Reading a minibinder interface on HupH, edit by edit

The target was the C-terminal domain of a HupH hydrogenase expression protein from Pseudomonadota.

Target sequence: MSLQDIHIRVADAHTVGSLDAILNEIASRLHDFVDTGATSLIDLKSLPFSAEEYEGLRATLGRGEVTARLDSIGDSEIYETRFPGVWWVTHYNVEGDIVADLIEIASVPAIVHSQPEDIYVGLARLRQTLTSVRGEPVEP

The site combined strands and loops around target Ile73, His91 and Val94 with a partly helical stretch from Ala110 to Arg125. The binder was a helical protein of 84 residues.

Starting binder: DLPERYRRAFEPFISFDGKATPEDEEVLERFAELYVKLMSGKATEEDFEELMALLDSNRHLFQPRYHRLRQLIKTIFRPQRNRQ

Co-folded model of the target and the binder:
Amino acid sequence: MSLQDIHIRVADAHTVGSLDAILNEIASRLHDFVDTGATSLIDLKSLPFSAEEYEGLRATLGRGEVTARLDSIGDSEIYETRFPGVWWVTHYNVEGDIVADLIEIASVPAIVHSQPEDIYVGLARLRQTLTSVRGEPVEP
Amino acid sequence: DLPERYRRAFEPFISFDGKATPEDEEVLERFAELYVKLMSGKATEEDFEELMALLDSNRHLFQPRYHRLRQLIKTIFRPQRNRQ
């Protein structure tokens, strides 16, 4: 369900003050999150940022205390900014190129959550591991 | 070759109990081809749908990471509308 919140929004932050425009949008989405619990994503690759505007956004949002990393096929770097609930999420390919670059408004970014089906599989595998360490199940 | 690099990277994460069958290897090969298109920004909507179908039909190969991988793919996929 939270993945349904990924919208291709028409980005209008193209003119002078593009940094101000994106910060206002972030504030608006954070406000909506506080009021309704609705999470959202802003796709930074879809926006016409100059390098200066991009670095300005990075500097303004800063880094908070929480960082996460996915070590998978291509790395993902995730960190909470100085503003709780505002997260920077970057996905890389195996060549080190950015394939997704996102601001996520959420208590915790969706990709960090383990989903119930995966957790259930994890439980089954853990139980299997315990059986191997302890020995055989009781038969009769 | 980029598809081969992705295929090799998936092997440690996809073996149920550490074993891959020949049928599993065929799925992995096709999956890797489509994943390369995705990660290069060249995946069509048809490619994306096939990639998701392969993933969903072969959950056992990707568990316990199935849902996180599925979510990642959906997040990365970009319809052909963005021009630099």
């Amino acid at each position: 369900m939270s993945l349904q919140d990924i919208h291709i929004r028409v980005a209008d932050a193209h003119t002078v003050g593009s940094l101000d425009a994106i910060l206002n949008e972030i504030a608006s989405r954070l406000h909506d999150f506080v009021d309704t619990g609705a999470t959202s994503l802003i796709d930074l690759k879809s926006l016409p940022f100059s390098a200066e505007e991009y670095e300005g956004l990075r500097a303004t949002l800063g880094r908070g205390e929480v960082t996460a990393r996915l070590d998978s096929i291509g790395d993902s770097e995730i960190y909470e900014t100085r503003f709780p609930g505002v997260w920077w999420v970057t996905h890389y390919n195996v060549e080190g190129d950015i394939v997704a670059d996102l601001i996520e408004i959420a208590s915790v970014p969706a990709i960090v959550h383990s989903q119930p089906e995966d957790i259930y599989v994890g439980l089954a595998r853990l139980r299997q591991t315990l059986t191997s360490v302890r020995g055989e199940p009781v038969e009769p | 070759d980029l598809p081969e690099r992705y295929r090799r990277a998936f092997e440690p994460f996809i073996s149920f109990d550490g074993k891959a069958t020949p049928e599993d290897e065929e799925v992995l090969e096709r999956f890797a081809e489509l994943y390369v298109k995705l990660m290069s920004g060249k995946a069509t909507e048809e490619d994306f749908e096939e990639l998701m179908a392969l993933l969903d039909s072969n959950r056992h190969l990707f568990q316990p990471r199935y849902h996180r991988l599925r979510q990642l793919i959906k997040t990365i996929f970009r319809p052909q509308r963005n021009r630099q």

All structures and binding effects here were computed, and none was tested experimentally. Each variant was compared with the reference, meaning the best design up to that point. Edits always refer to binder residues.

The first variant, Arg65 to His with Arg78 to Ser, was predicted to be harmless, though no improvement. Position 65 only grazed target Asp118 either way. Ser78 gave up a salt bridge to target Asp43 but also removed a positive charge beside target Lys45, so the effects may have cancelled. The reference stayed.

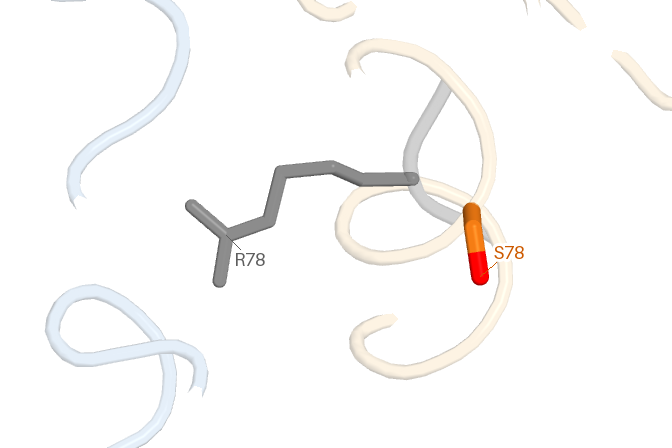
Arg78 to Ser, with the old side chain gray, the new orange, and no target residue (blue in the close-ups) near enough to draw. Here and below, any dashes link polar atoms that lie close in one sampled model; the text counts only contacts that most of the models share.

Tyr6 to Met with Lys74 to Arg was expected to hurt. In the first helix, Tyr6 had rested against target Ile73 and Val94 and hydrogen-bonded to the Val94 backbone. Methionine, lacking the ring and hydroxyl, kept only the Val94 packing. Position 74 made no lasting contact, so Tyr6 was the likelier source of the loss.

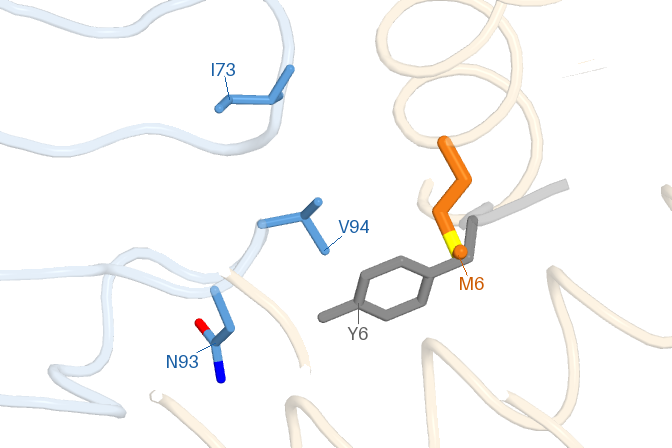
Tyr6 to Met beside target Ile73, Asn93 and Val94.

The calculation disfavored Tyr6 to Lys with Asp17 to Asn. No reliable binding arrangement emerged, so the new contacts could not be read. Asp17 had not engaged the target, which again cast suspicion on losing the tyrosine.

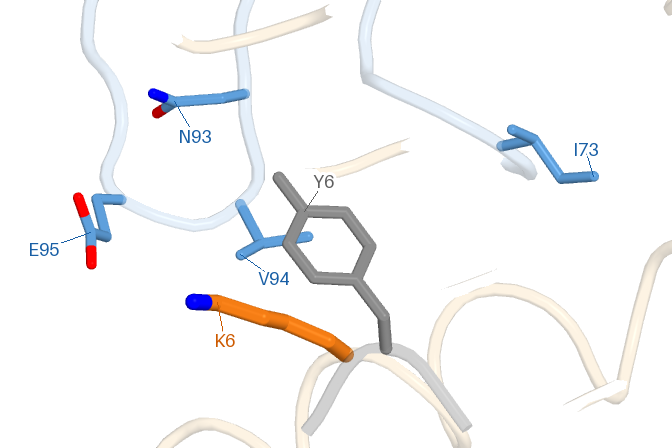
Tyr6 to Lys near target Ile73, Val94 and Glu95.

Phe10 to His with Arg68 to Leu was predicted to be very harmful, and the binder's placement became uncertain. Phe10 had leaned on target Ile73. Arg68, in the fourth helix, had hydrogen-bonded to target Ser114 and the backbone of Ile111, Val112 and His113. A leucine side chain cannot make such bonds, although the two edits shared the blame.

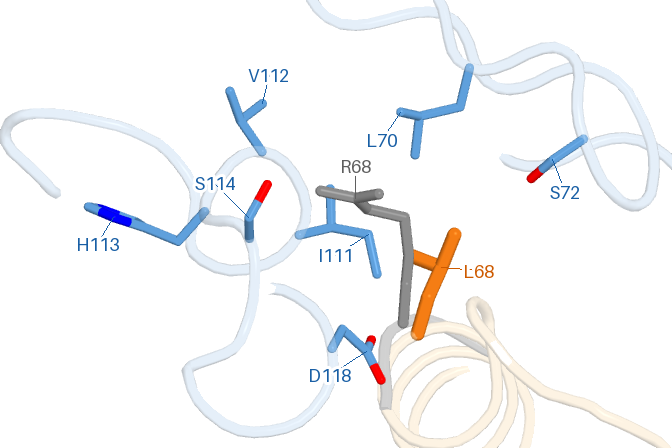
Arg68 to Leu among target Leu70, Ile111, Val112, His113 and Ser114.

Arg68 to Met with Leu72 to Gly was also expected to hurt badly, again leaving no dependable model of the complex. Methionine has reach but lacks arginine's hydrogen-bond donors. Glycine removed the side chain that had met target His91 and may also have loosened the helix.

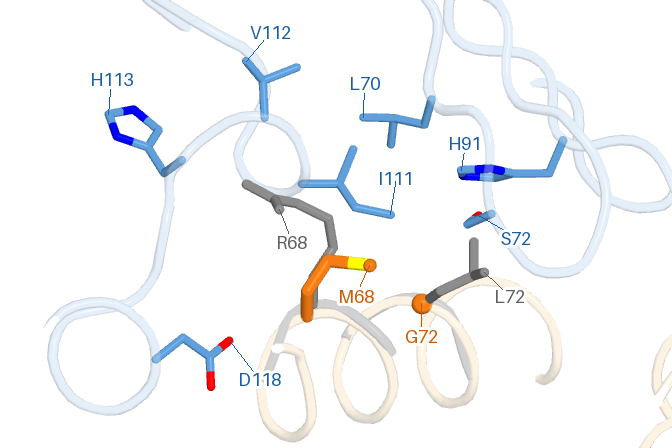
Arg68 to Met and Leu72 to Gly near target Leu70, His91 and Ile111.

Leu2 to Val was predicted to be harmless. The shorter side chain no longer reached target Glu95, suggesting that this contact at the binder's tip mattered little. With nothing gained overall, it was not kept.

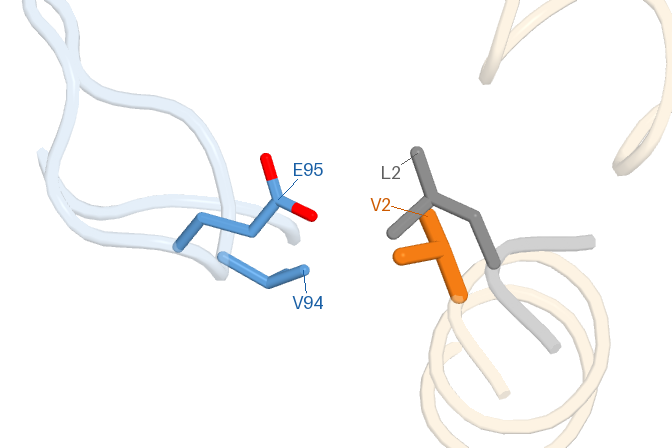
Leu2 to Val near target Val94 and Glu95.

The calculation neither favored nor disfavored Asp17 to Glu. The longer loop side chain formed a new salt bridge with target Arg125, yet the reference stood. An exposed ion pair may barely repay the cost of shedding water and fixing flexible side chains.

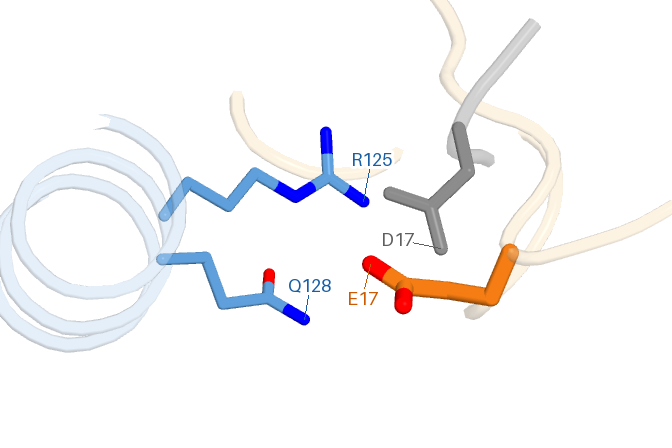
Asp17 to Glu near target Arg125 and Gln128.

Arg5 to Gln with Phe10 to Leu was likewise predicted to be harmless, and was not adopted. Gln5 still lay against target Val94 and Leu10 against Ile73, so an aromatic ring seemed unnecessary at position 10.

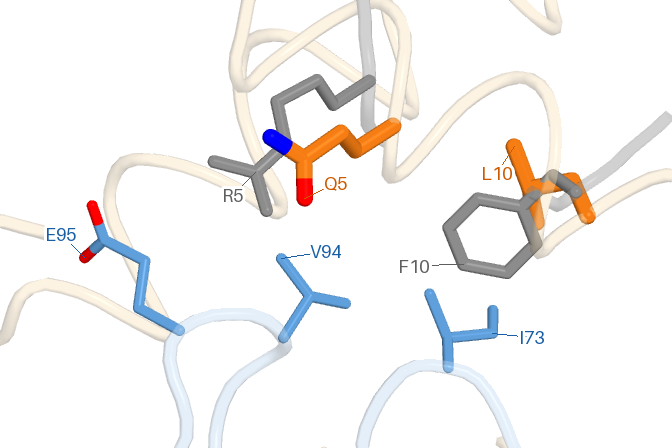
Arg5 to Gln and Phe10 to Leu beside target Ile73, Val94 and Glu95.

Phe10 to Glu was expected to hurt. Position 10 lost touch with target Ile73, and binder Tyr6 lost its hydrogen bond to Val94. Together with the leucine result, this suggested a need for hydrophobic bulk here.

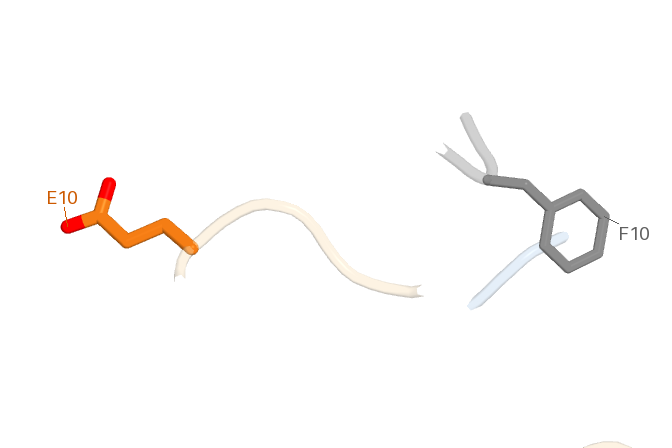
Phe10 to Glu, with no target residue close enough to show.

Ala9 to Arg with Pro64 to Glu was favored by the calculation and became the reference. Arg9 kept alanine's contact with target Ile73, adding a salt bridge to Asp75 and a hydrogen bond to the Ser72 backbone. In a binder loop, Glu64 kept proline's contact with target Val121 and paired with Arg125, while its neighbor Gln63 lost contacts with both. Each new charge met an opposite one, but their contributions could not be separated.

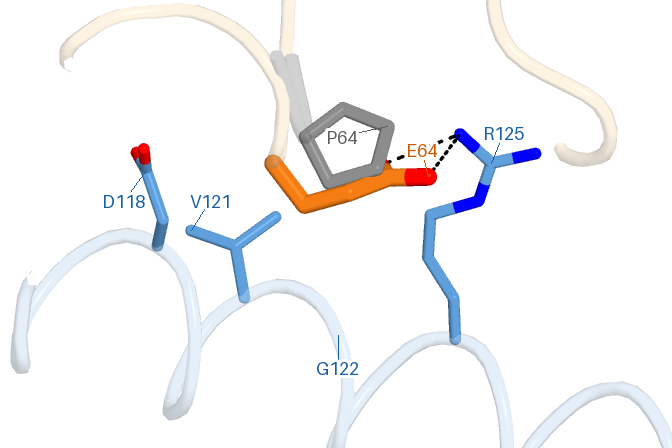
Pro64 to Glu beside target Asp118, Val121, Gly122 and Arg125.

Tyr6 to Glu with Arg65 to Glu was predicted to be harmful. Glu6 still touched target Val94 but lost the backbone hydrogen bond. Glu65 gained a hydrogen bond to target Ser72 and contact with Ile73, which apparently did not make up for the missing tyrosine.

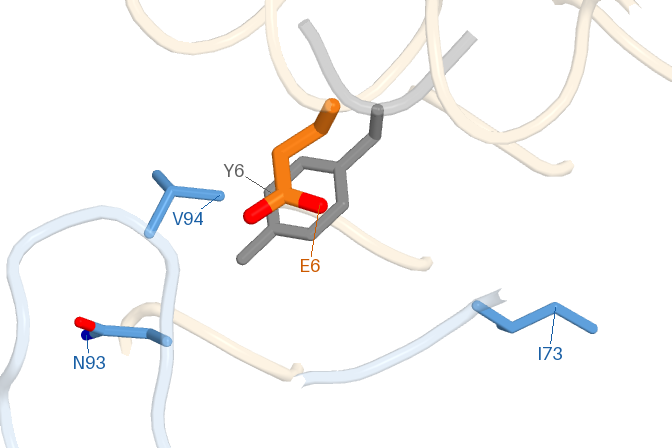
Tyr6 to Glu near target Ile73, Asn93 and Val94.

The calculation also disfavored Phe13 to Arg. The ring, in the first helix, had covered target Ser72 and Ile73, whereas arginine found no stable partner. Binder Ile76 also slipped off target His91, hinting that Phe13 helped seat the wider interface.

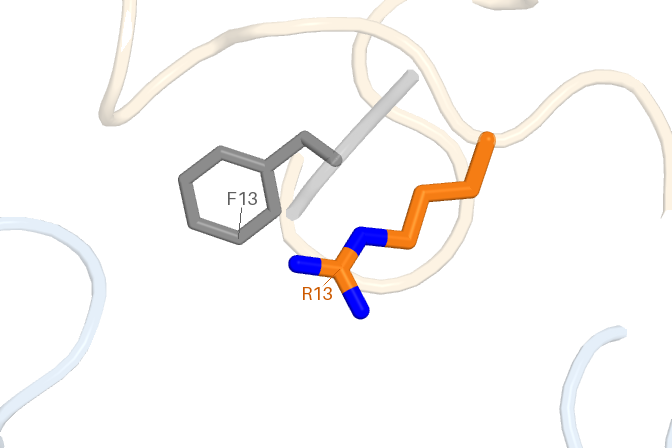
Phe13 to Arg, with no target residue within drawing range.

Arg9 to Lys with Met39 to Phe was expected to hurt. Lysine kept the charge and the contact with target Ile73, but lost the bonds to Asp75 and Ser72, perhaps because arginine's broad tip can serve several acceptors at once. Phe39, in the second helix, still met target Asn93 and Val99 but lacked the backbone hydrogen bond to Asn93. Either change could have been responsible.

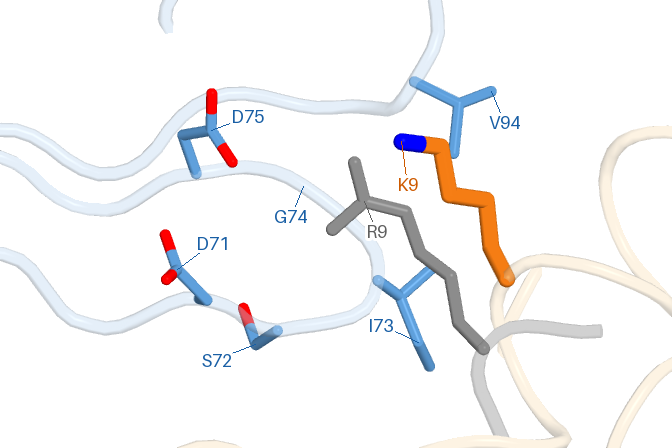
Arg9 to Lys among target Asp71, Ser72, Ile73 and Asp75.

Tyr35 to Phe with Arg78 to Gly was predicted to be helpful, and both were carried forward. Phe35 stayed against target Ile73 without the hydroxyl. Gly78 made no contact, but binder Pro79 now touched target Asp43 and binder Arg83 took over the salt bridge to it. That rearrangement may have helped, though the earlier variant carrying Ser78 had brought no gain and neither edit was tested alone.

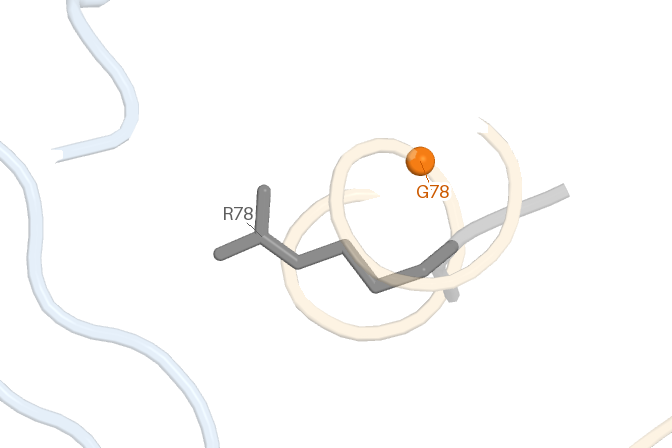
Arg78 to Gly, with no target residue near enough to appear.

Gln71 to Leu was strongly favored by the calculation and became the reference. In the fourth helix, glutamine had touched target Ile111, while leucine settled against both Ala110 and Ile111. Replacing a polar amide with hydrocarbon plausibly suited this nonpolar patch. Farther away, binder Arg9 gained contact with target Gly74 and Val94, and binder Met39 with Ile73.

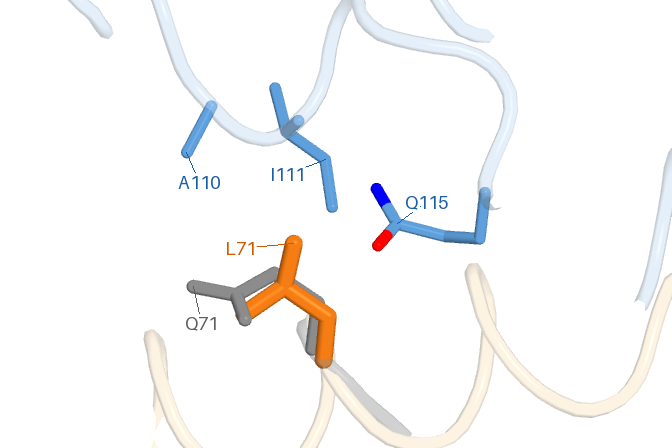
Gln71 to Leu beside target Ala110, Ile111 and Gln115.

Phe13 to His with Pro79 to Val was expected to hurt greatly. His13 lost the phenylalanine's contact with target Ser72, while Val79 touched Asp43 as proline had. The contacts recently gained by binder Arg9 and Met39 disappeared too.

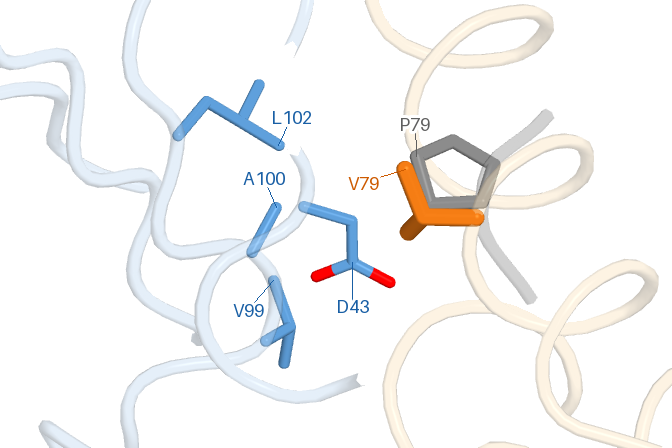
Pro79 to Val near target Asp43, Val99, Ala100 and Leu102.

Arg65 to His with Asn82 to Ala was predicted to be harmless but no better, so the reference remained. Position 65 again just brushed target Asp118, and position 82 had no regular partner before or after.

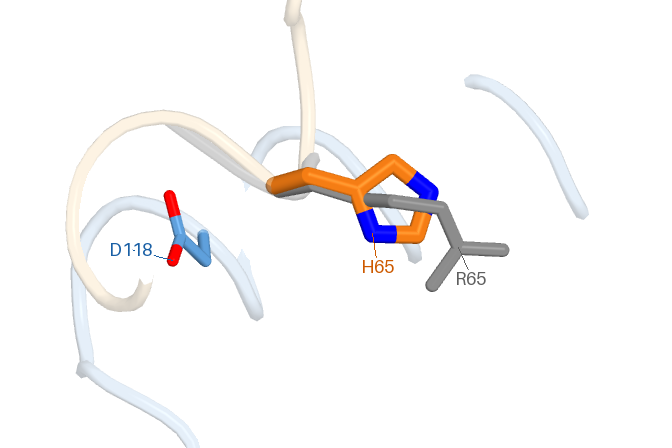
Arg65 to His beside target Asp118.

Pro79 to Val alone was predicted to be very harmful, so this edit could have accounted for the earlier loss with His13. Valine still met target Asp43, leaving the local contact no explanation. Binder Arg9 lost target Gly74 and binder Met39 lost Ile73, so proline's rigid backbone may have helped position the binder.

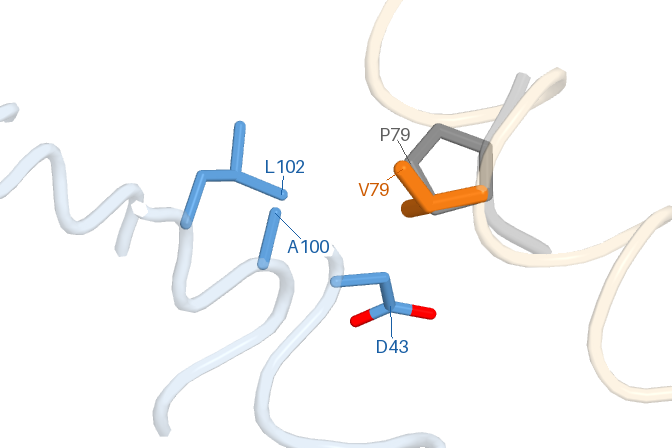
Pro79 to Val near target Asp43, Ala100 and Leu102.

Gln63 to Gly with Pro79 to Val was disfavored by the calculation, though less severely than Val79 alone. Gly63 gave up glutamine's hydrogen bond and packing with target Arg125 and only skimmed Asp118 and Val121. Val79 stayed on Asp43. The contacts did not show why the penalty was smaller.

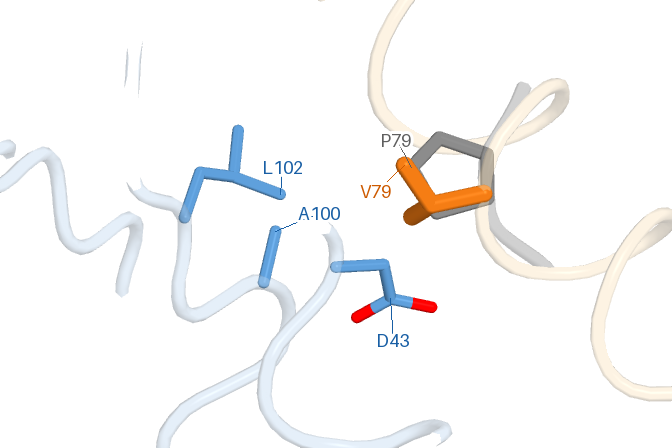
Pro79 to Val, in the variant with Gly63, near target Asp43, Ala100 and Leu102.

The best design overall carried Ala9 to Arg, Tyr35 to Phe, Pro64 to Glu, Gln71 to Leu and Arg78 to Gly. It was predicted to bind far better than the start, with a confidently modeled interface.

Final binder: DLPERYRRRFEPFISFDGKATPEDEEVLERFAELFVKLMSGKATEEDFEELMALLDSNRHLFQERYHRLRLLIKTIFGPQRNRQ

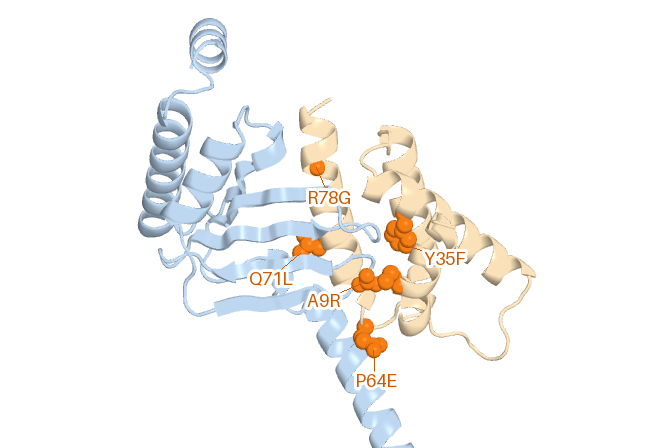
The final complex, with the target pale blue, the binder pale orange and the changed side chains as orange spheres.

The predictions favored nonpolar cover in two places. At target Ala110 and Ile111, binder Leu71 gave the clearest single gain, with Leu72 beside it reaching His91. Around the target's Ile73 and Val94 loops, they favored Phe13, a hydrophobic residue at position 10, and Tyr6 with its hydrogen bond, supported by Phe35 and Met39.

Among polar residues, the models favored Arg68 bonding to the target's 111 to 114 segment, Arg9 facing Asp71 and Asp75, and Glu64 facing Arg125, although each was only edited alongside another position. Binder Arg59 and His67 also met target Glu117, but were never varied.

The predictions argued against charges at binder positions 6, 10 and 13, nonpolar replacements for Arg68, and valine in place of Pro79. Positions 2, 17, 65 and 82 looked more forgiving, and an added salt bridge at the edge was not by itself enough to improve predicted binding.